Substitutions in an Antibody Fv Against a Class I SAM-Dependent Methyltransferase

An aspartate in a surface loop, followed directly by a glycine and an arginine, marks the site studied here on a class I SAM-dependent methyltransferase. Several more acidic residues lie around it. All structures and changes in binding below are computed predictions, and none is a measurement.

Target sequence: MTDDRERWNEKYSSDDQFELPEDPIPELERRIDTLPDGRALDVATGTGRNAICLATQGYDVEAVDVSDEALERARRWADERDADVEWIRADLTDPDSGFDLEADAYDLITVSFFAALDLLPDLKEALAPGGVLVYEHHLRSSEPVEIGPSSDRHRYRSNDLLRACLDLTILTYEERRCAVNDGTAAVMTLVARNSSGGAQSYPDLSRERT

Starting Fv: VH: QVQLQESGPGLVAPSQSLSITCTVSGFSLSSRLVNWVRQPPGKGLEWLGMINGLGGTHYNSALKSRLSISKDNSKSQVFLKMNSLHTDDTARYYCARKEHIAMGYWGQGTTLTVSS VL: DIVLTQSPASLSASVGETVTITCRASGNIGDKLAWYQQKQGKSPQLLVYYASTLADGVPSRFSGSGSGTQYSLKINSLQPDDFGSYYCQHGTNRTATFGGGTKLEIK

Co-folded model of the target and the binder:
């Protein structure tokens, strides 16, 4: 069985014709002004679309992926845009990879379209007090969808991610259907805060900052 | 390689408005954050505000009502505007590029004197 | 808003001495503190960021330390070129603030 590093390296290395998204995911872009500032980790960054967006907003960004080829493309794209990201090659799903997340290291962690349930304990420990996790992934759907993994094994069931994050303060959890390029996807979004460093307070009813 | 250079009017009367331009080279304003900082004669550094790669701005809360920062990416220029000038606004004005949590590259600064 | 208090406001020392400058934050800022040197008539130059990381090209006789609310800049074996003003700074991607400065004079 080919491990994820080899599969993704092959995909990216053959990719003269592989189109990669350049824009950040809409959920990150919509929320960016309300997220905590400081250090950010982008998990399974791919070619870096979220990492580059965060860097452009002034975050100090580390971005992790298993694929050397994806990271090489991400570095080139970042260089063309003059975006400053620390690119890290590691397989976070391999317990023997030697890459460990430091406790309380990040004010923001983003995970987009990568099945990381086994990593969540480590990711949650890596959230600094007041830090926020933004996680978006594909759902199983009773209706046909064109976008995302072909196998339901790589899709989450309803509430899987929510249940895994109940030790954090859930700011938003949403399951929805959305348009992606020429297709439909079933996705969930979770935004959750490590409230250990901040007082639980009233929600902002206006969703505006003063 | 990375350079920032401020230019401004030098001398301005009280109650007038200021416009200072920061011209940059060696990096792209579309992806880098630029700060404005001033230093009155014989005094310390005071942060004024910043503009990020996407054009978002943040300001020193004490001065926010009088400040406006904007940029033109195609001209590689950042603009600082300040209204209702007072003699206490006499200072050397710097632009500086953010590096991590700090400011790694600074312009040489331009002096503004506010005097009648 | 975070306020940074530097001490001392001024300091005299001889070449070859070791000096320490301190910076106190009004609230917990973790490691989000930087140090700058400014020589007379020149722009500030970054010395340290993330409390203890030396900027490129800065001599190893400079070192930063601290966490939480208390930070120090140490200069070992003071050289003639080291006199000038020193500033601490706290910053994020949305705000910044400077300490009041410390003037280092050579005896």
């Amino acid at each position: 069985m080919t491990d994820d590093r080899e599969r993704w390296n092959e995909k990216y290395s053959s990719d003269d014709q592989f189109e990669l998204p350049e824009d950040p995911i809409p959920e990150l872009e919509r929320r960016i002004d309300t997220l905590p500032d400081g250090r950010a980790l982008d998990v399974a960054t791919g070619t870096g679309r979220n990492a580059i967006c965060l860097a452009t907003q002034g975050y100090d960004v580390e971005a992790v992926d298993v694929s050397d080829e994806a990271l090489e493309r991400a570095r080139r794209w970042a260089d063309e845009r003059d975006a400053d990201v620390e690119w890290i090659r590691a397989d976070l799903t391999d317990p023997d990879s030697g890459f460990d997340l430091e406790a309380d290291a990040y004010d923001l962690i983003t995970v987009s379209f990568f099945a990381a349930l086994d990593l969540l304990p480590d990711l949650k420990e890596a959230l600094a007090p007041g830090g926020v996790l933004v996680y978006e992934h594909h759902l199983r759907s009773s209706e046909p969808v064109e976008i995302g993994p072909s196998s339901d094994r790589h899709r989450y069931r309803s509430n899987d991610l929510l249940r895994a994050c109940l030790d954090l303060t859930i700011l938003t959890y949403e399951e929805r259907r959305c348009a992606v390029n020429d297709g439909t996807a079933a996705v969930m979004t979770l935004v959750a805060r490590n409230s250990s460093g901040g007082a639980q307070s009233y929600p902002d009813l206006s969703r505006e900052r003063t | 390689q990375v350079q920032l250079q401020e230019s401004g009017p030098g001398l301005v009367a009280p109650s007038q408005s200021l416009s200072i331009t920061c011209t940059v080279s060696g990096f792209s304003l579309s992806s880098r954050l630029v700060n404005w900082v001033r230093q009155p004669p014989g005094k310390g550094l005071e942060w004024l505000g910043m503009i990020n790669g996407l054009g978002g701005t943040h300001y020193n809360s004490a001065l926010k009502s009088r400040l406006s920062i904007s940029k033109d990416n195609s001209k590689s220029q950042v603009f600082l505007k300040m209204n209702s000038l007072h003699t206490d606004d006499t200072a050397r004005y710097y632009c500086a590029r953010k590096e991590h949590i700090a400011m790694g590259y600074w312009g040489q600064g331009t002096t503004l004197t506010v005097s009648s | 808003d975070i306020v940074l208090t530097q001490s001392p406001a001024s300091l005299s020392a001889s070449v070859g001495e070791t000096v320490t400058i301190t910076c106190r934050a009004s609230g917990n800022i973790g490691d989000k503190l930087a140090w700058y040197q400014q020589k007379q008539g020149k722009s500030p130059q970054l010395l340290v960021y993330y409390a203890s990381t030396l900027a490129d090209g800065v001599p190893s006789r400079f070192s930063g330390s601290g966490s939480g609310t208390q930070y120090s800049l140490k200069i070992n074996s003071l050289q003639p070129d080291d006199f000038g003003s020193y500033y601490c700074q706290h910053g994020t991607n949305r705000t910044a603030t400077f300490g009041g400065g410390t003037k280092l004079e050579i005896k």

The prefixes H: and L: mark the binder's heavy and light chains, and residues without a prefix belong to the target. Numbering runs sequentially along each chain, with no antibody numbering scheme. Each variant is built on and compared with the working design, the best so far, which is initially the starting Fv.

1. Do H:S28T, H:H100F and L:N93L together help or hurt? They are predicted to hurt badly, leaving no reliable pose. In the working design, H:S28 in CDR-H1 hydrogen-bonds through its backbone to D82, H:H100 in CDR-H3 bonds to D60, and L:N93 in CDR-L3 bonds to the G38 backbone while resting against D37, G58 and Y59. Phenylalanine cannot replace histidine's hydrogen bond to a carboxylate, which may matter, but the three effects cannot be separated.

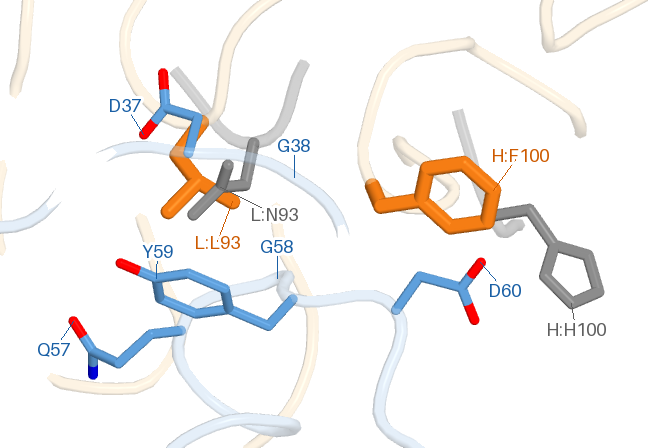
L:N93L and H:H100F near D37, G58, Y59 and D60, with old side chains gray, new ones orange and target residues blue. These views use one predicted model apiece and draw its polar contacts as dashes; some don't hold up in repeat predictions, and the text doesn't count them.

2. How do H:S30E, H:R32H and H:G53R change binding to the target? They erode predicted binding severely, and the complex cannot be modelled with confidence. H:S30 only grazes T56 and R81, whereas H:R32 forms salt bridges with D82 and D84. H:G53, in CDR-H2, bonds backbone to backbone with T56. So close an approach may leave no room for arginine, though the other two substitutions could contribute.

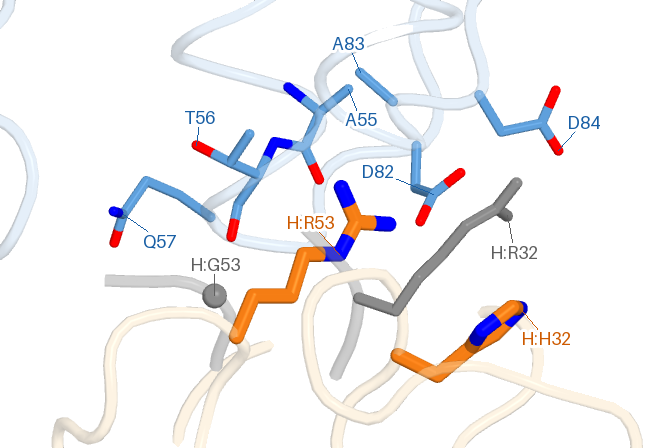
H:G53R and H:R32H with target residues T56, Q57, D82 and D84.

3. Would the binder bind better or worse after H:G53A and L:R94F? Worse, according to the prediction. The pose shifts, and H:A53 merely brushes T56 where glycine made a backbone hydrogen bond. L:R94 in CDR-L3 bonds to the backbones of I32 and L35 and lies against D33 and D37; phenylalanine, which has no side-chain donors, keeps no stable contact. H:S31 also loses R81 and A83, and H:R32 loses its salt bridge to D84. Either substitution could be behind the shift.

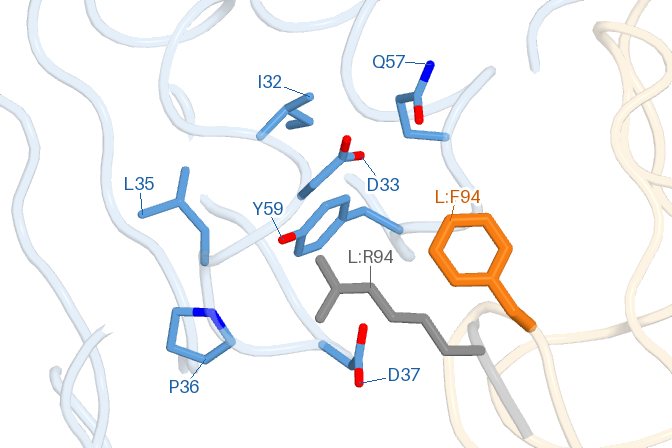
L:R94F beside target residues I32, D33, L35 and D37.

4. Do H:S31I and H:L54R raise binding? They don't; they lower predicted binding sharply, and no dependable pose emerges. H:S31 in CDR-H1 bonds to the R81 backbone and touches A83, while H:L54 in CDR-H2 rests on T56 and Q57. Isoleucine removes a hydroxyl and arginine puts a long, charged chain against neutral residues, so either may fit poorly.

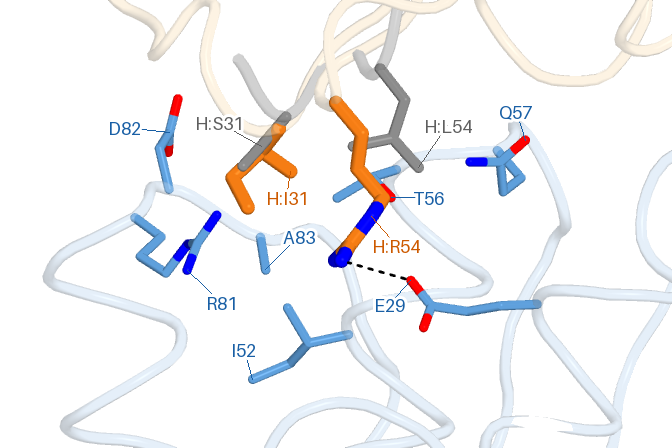
H:S31I and H:L54R with target residues T56, Q57, R81 and A83.

5. Suppose H:G53Q and L:D31W were introduced. What would happen to binding? It would probably weaken greatly, as the model finds no convincing placement. Tryptophan cannot maintain the salt bridge between L:D31 in CDR-L1 and R39, and glutamine adds bulk where H:G53 meets T56. All three replacements of this glycine occur in poorer variants, suggesting a tight space, although none is tested alone.

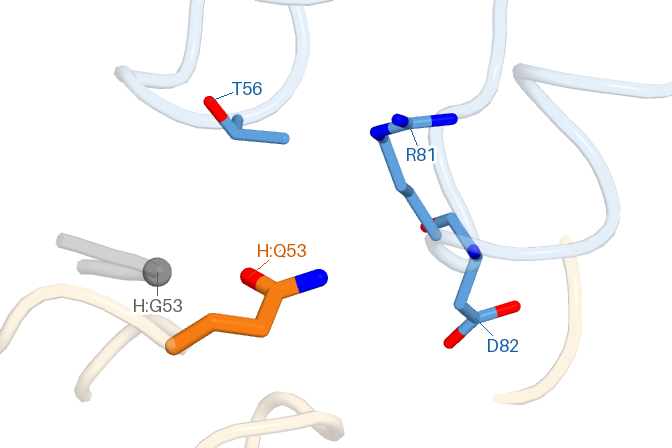
H:G53Q near target residues T56, R81 and D82.

6. Do H:S30Y and L:Y50E help or hurt? They hurt a great deal in the prediction, which yields no trustworthy pose. L:Y50 in CDR-L2 lies against R39 and D60 and hydrogen-bonds to D60. Glutamate removes the ring and would bring a negative charge toward that aspartate, a plausible cost. Tyrosine also adds considerable bulk at H:S30, which has only glancing contacts.

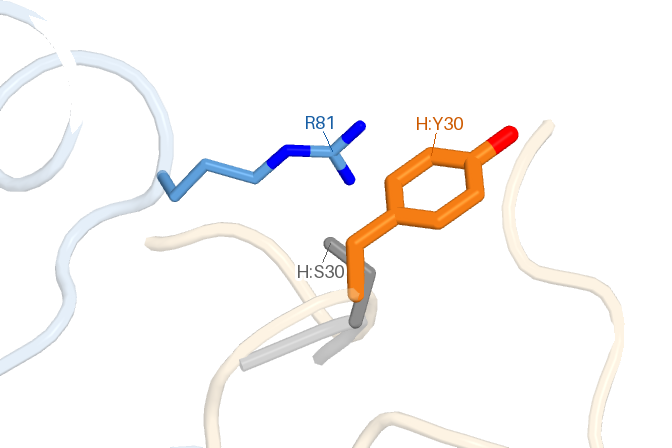
H:S30Y beside target residue R81.

7. How do L:Y50F, L:T92I and L:N93L change binding? They erode it heavily by prediction, and the Fv's position becomes uncertain. The old residues hydrogen-bond to D60, D37 and the G38 backbone, respectively, and none of the new side chains can do so. Losing several polar links at once may be too costly, but this does not show which ones are needed.

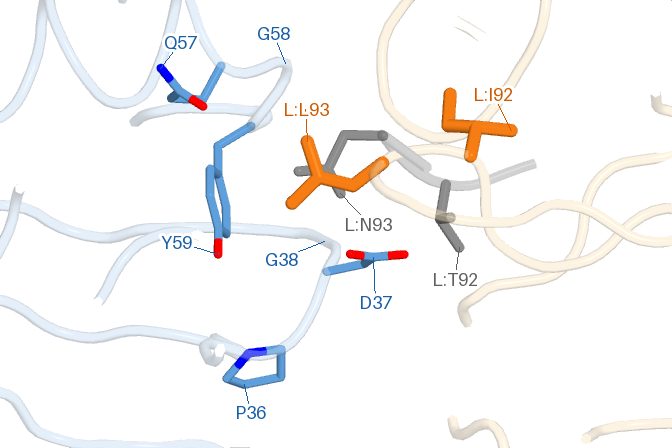
L:N93L and L:T92I near target residues D37, G38, G58 and Y59.

8. Would the binder bind better or worse after H:S31R, H:R32V and L:R94M? Much worse, the model suggests, with no settled pose. H:S31 gives up its small hydroxyl beside R81, and valine cannot copy the salt bridges from H:R32 to D82 and D84. Methionine retains much of the length of L:R94 but lacks donors for the I32 and L35 backbones. Any of these changes could contribute.

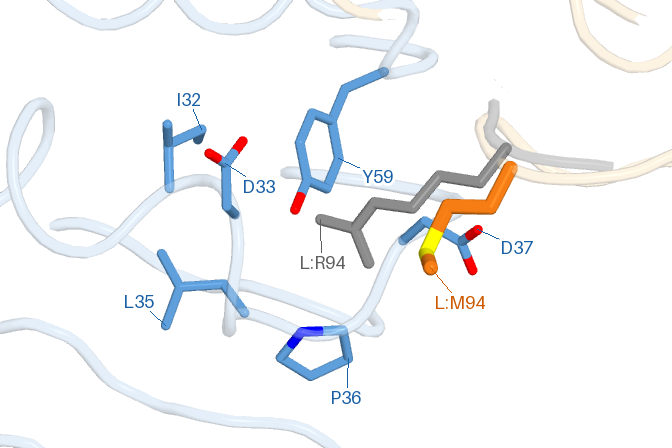
L:R94M, with the variant overlaid on the earlier design's pose, near I32, D33, L35 and D37.

9. Does H:S31D raise binding? It doesn't; it lowers predicted binding. Serine bonds to the R81 backbone and touches A83. Aspartate instead forms a salt bridge with R81, bonds to the D82 backbone and lies against all three residues, so the contacts alone do not explain the decline. Perhaps a carboxylate is costly to strip of water in this already acidic region. The earlier isoleucine and arginine variants are also consistent with a preference for a small, neutral residue.

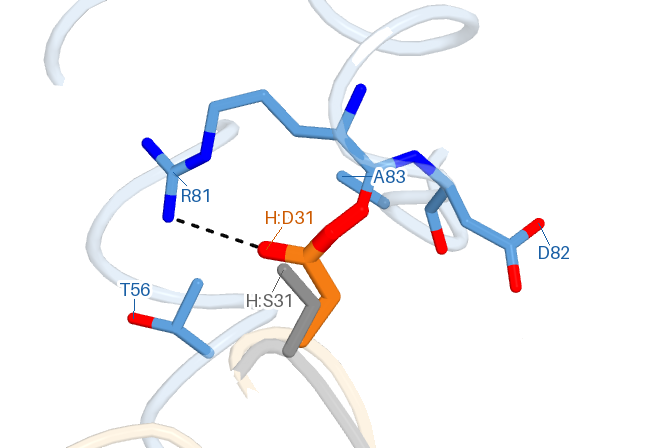
H:S31D with target residues T56, R81, D82 and A83.

10. Suppose H:K98L were introduced into CDR-H3. What would happen to binding? It would likely improve. Lysine hydrogen-bonds to the G58 backbone, whereas leucine packs against G58, and nearby H:I101 gains a contact with G38. Glycines leave flat patches of backbone exposed, and covering one with a nonpolar side chain may cost less than burying a charge with no salt bridge to the target. This variant becomes the working design.

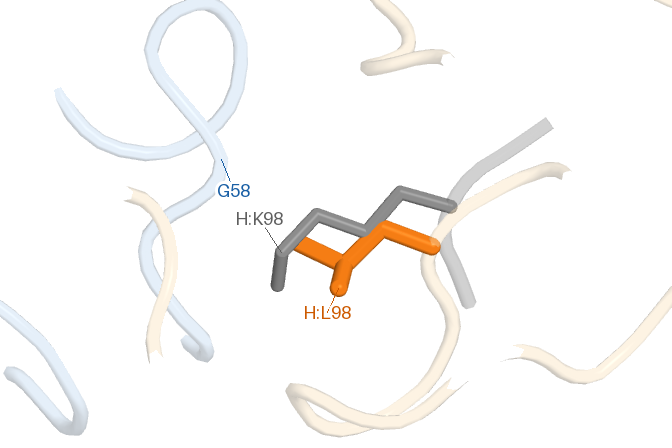
H:K98L beside target residue G58.

11. Does L:T95E help or hurt? Neither, as predicted binding stays about the same. This CDR-L3 position makes no lasting contact with the target as either threonine or glutamate, so the added charge is presumably too distant to matter. Threonine stays.

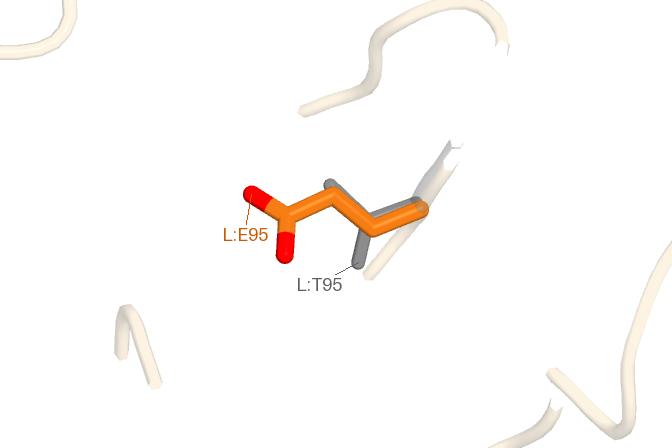
L:T95E, with no target residue close enough to be drawn.

12. How do H:R32G and L:Y50W change binding? They erode it in the model. Glycine abandons the arginine's salt bridges to D82 and D84 and its bond to the D82 backbone. Tryptophan preserves both the tyrosine's packing against R39 and its hydrogen bond to D60, and H:N52 picks up a bond to Q57. The emptied position H:32 is therefore the likelier cause, though it is not isolated. Neither substitution is kept.

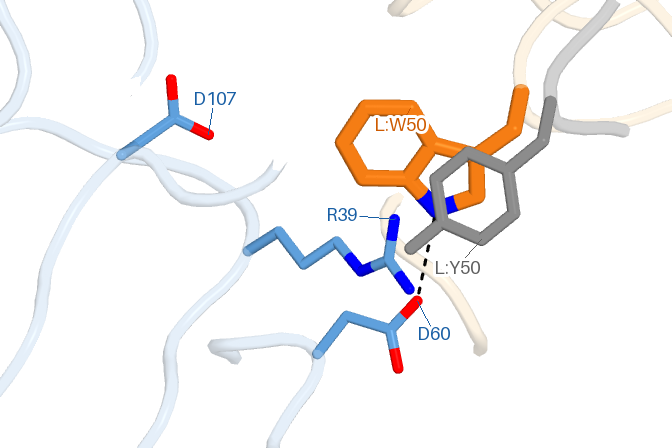
L:Y50W with target residues R39, D60 and D107.

13. Would the binder bind better or worse after H:R32H and H:L33V in CDR-H1? Better, by prediction. Histidine gives up the salt bridges but rests against D82 and hydrogen-bonds to D84. Valine only skims Q57 and G58, where leucine packed against G58, and H:N52 gains a bond to Q57. A compact polar residue apparently suffices at H:32, so H:R32H is unlikely to explain variant 2 by itself. The contacts do not clearly account for the gain, and both substitutions join the working design as a pair.

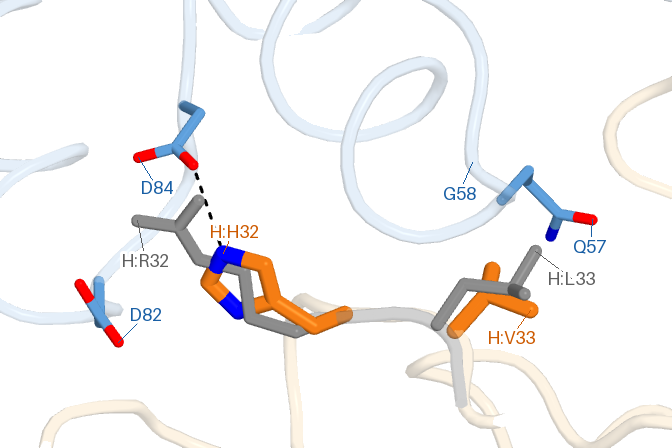
H:R32H and H:L33V with target residues Q57, G58, D82 and D84.

14. Does L:A96S raise binding? It doesn't; predicted binding is essentially flat. Neither alanine nor serine holds a contact with the target from this CDR-L3 position. The bond between H:N52 and Q57 disappears with little consequence, suggesting that it is marginal. Alanine is retained.

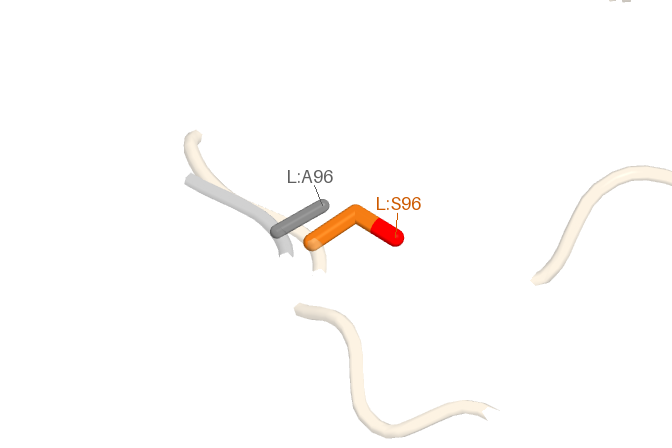
L:A96S, with no target residue near enough to appear.

15. Suppose H:N52E, L:Y50R and L:N93S were introduced. What would happen to binding? It would probably weaken by a large margin. H:E52 loses the asparagine's bond to Q57 and sits near the like charge of D33. L:R50 forms salt bridges with D60 and E62 but faces R39, against which tyrosine packed. L:S93 bonds to D37 while losing Y59 and the backbone bonds to G38 and Q57. Elsewhere, H:S31 trades A83 for D82, L:R94 gains a backbone bond to D37, and H:G53 releases T56. Repulsion and lost contacts plausibly outweigh the new links.

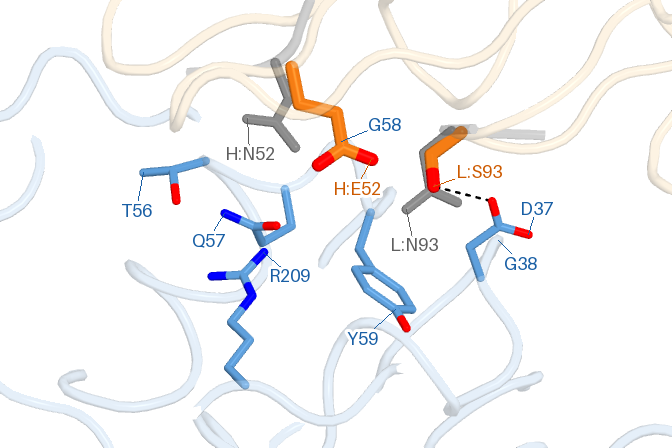
L:N93S and H:N52E near target residues D37, T56, Q57, G58 and Y59.

16. Do H:S28K, L:T92S and L:N93I help or hurt? They are predicted to help. H:K28 keeps the serine's contacts with D82 and adds a hydrogen bond to the E80 backbone. L:S92 packs less against D37 than threonine but preserves the hydrogen bond. L:I93 gives up the asparagine's bonds to G38 and Q57, bonds through its backbone to D37, and lies against D37, Q57, G58 and Y59. H:L54 stops packing against Q57, and L:R94 against D37. A nonpolar residue can evidently fit at L:93, so the leucine variants may have suffered from their different branching or their accompanying substitutions. All three are carried forward, with no way to divide the credit.

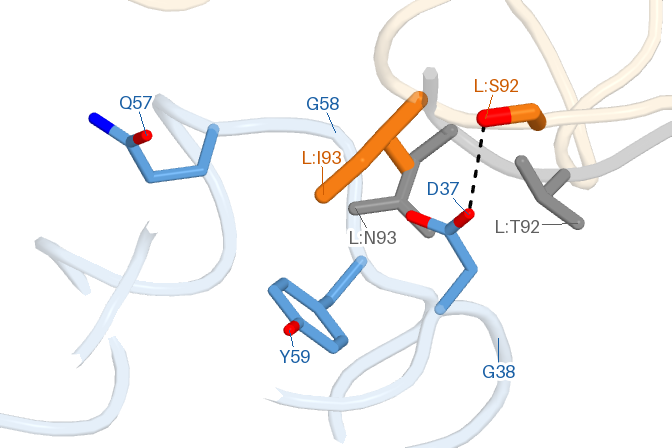
L:N93I and L:T92S with target residues D37, G38, Q57, G58 and Y59.

Variant 16 is the best design overall, carrying H:S28K, H:R32H, H:L33V, H:K98L, L:T92S and L:N93I. Its interface is modelled with confidence, and it is predicted to bind far better than the starting Fv.

Final Fv: VH: QVQLQESGPGLVAPSQSLSITCTVSGFKLSSHVVNWVRQPPGKGLEWLGMINGLGGTHYNSALKSRLSISKDNSKSQVFLKMNSLHTDDTARYYCARLEHIAMGYWGQGTTLTVSS VL: DIVLTQSPASLSASVGETVTITCRASGNIGDKLAWYQQKQGKSPQLLVYYASTLADGVPSRFSGSGSGTQYSLKINSLQPDDFGSYYCQHGSIRTATFGGGTKLEIK

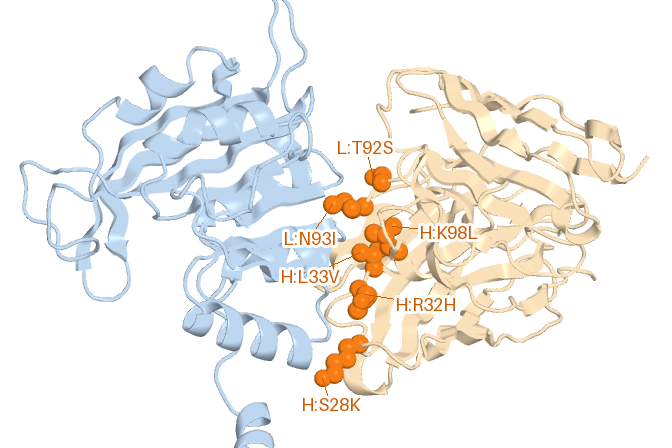
The whole final complex, with the target pale blue, the binder pale orange and side chains that differ from the start shown as orange spheres.

The predictions favor a binder that meets this target's charged groups with polar partners and covers its exposed glycines with nonpolar ones. Around D37, that means a hydroxyl at L:92 and an arginine at L:94, which in the final model forms a salt bridge with D37 and bonds to the I32 and L35 backbones. H:H100 and an aromatic hydrogen-bond donor at L:50 serve D60, while L:D31 pairs with R39 and L:K32 with D107. H:L98, H:I101 and L:I93 cover the surface around G38, G58 and Y59, with H:K98L the only gain traced to a single substitution.

Along E80 to A83, the models favor lysine at H:28 and a small, neutral serine at H:31. Histidine is acceptable at H:32, though its contacts are not evident in the final model. Glycine at H:53 keeps the backbone close to T56, and the changes tried at L:95 and L:96 make little difference.

The predictions argue against aspartate at H:31 and, less directly because the substitutions came in groups, against any side chain at H:53, a charged residue at L:50, an acid at H:52, and stripping the hydrogen-bond donors that face D37, D60 and D84. A new salt bridge is no assurance of better predicted binding on this surface.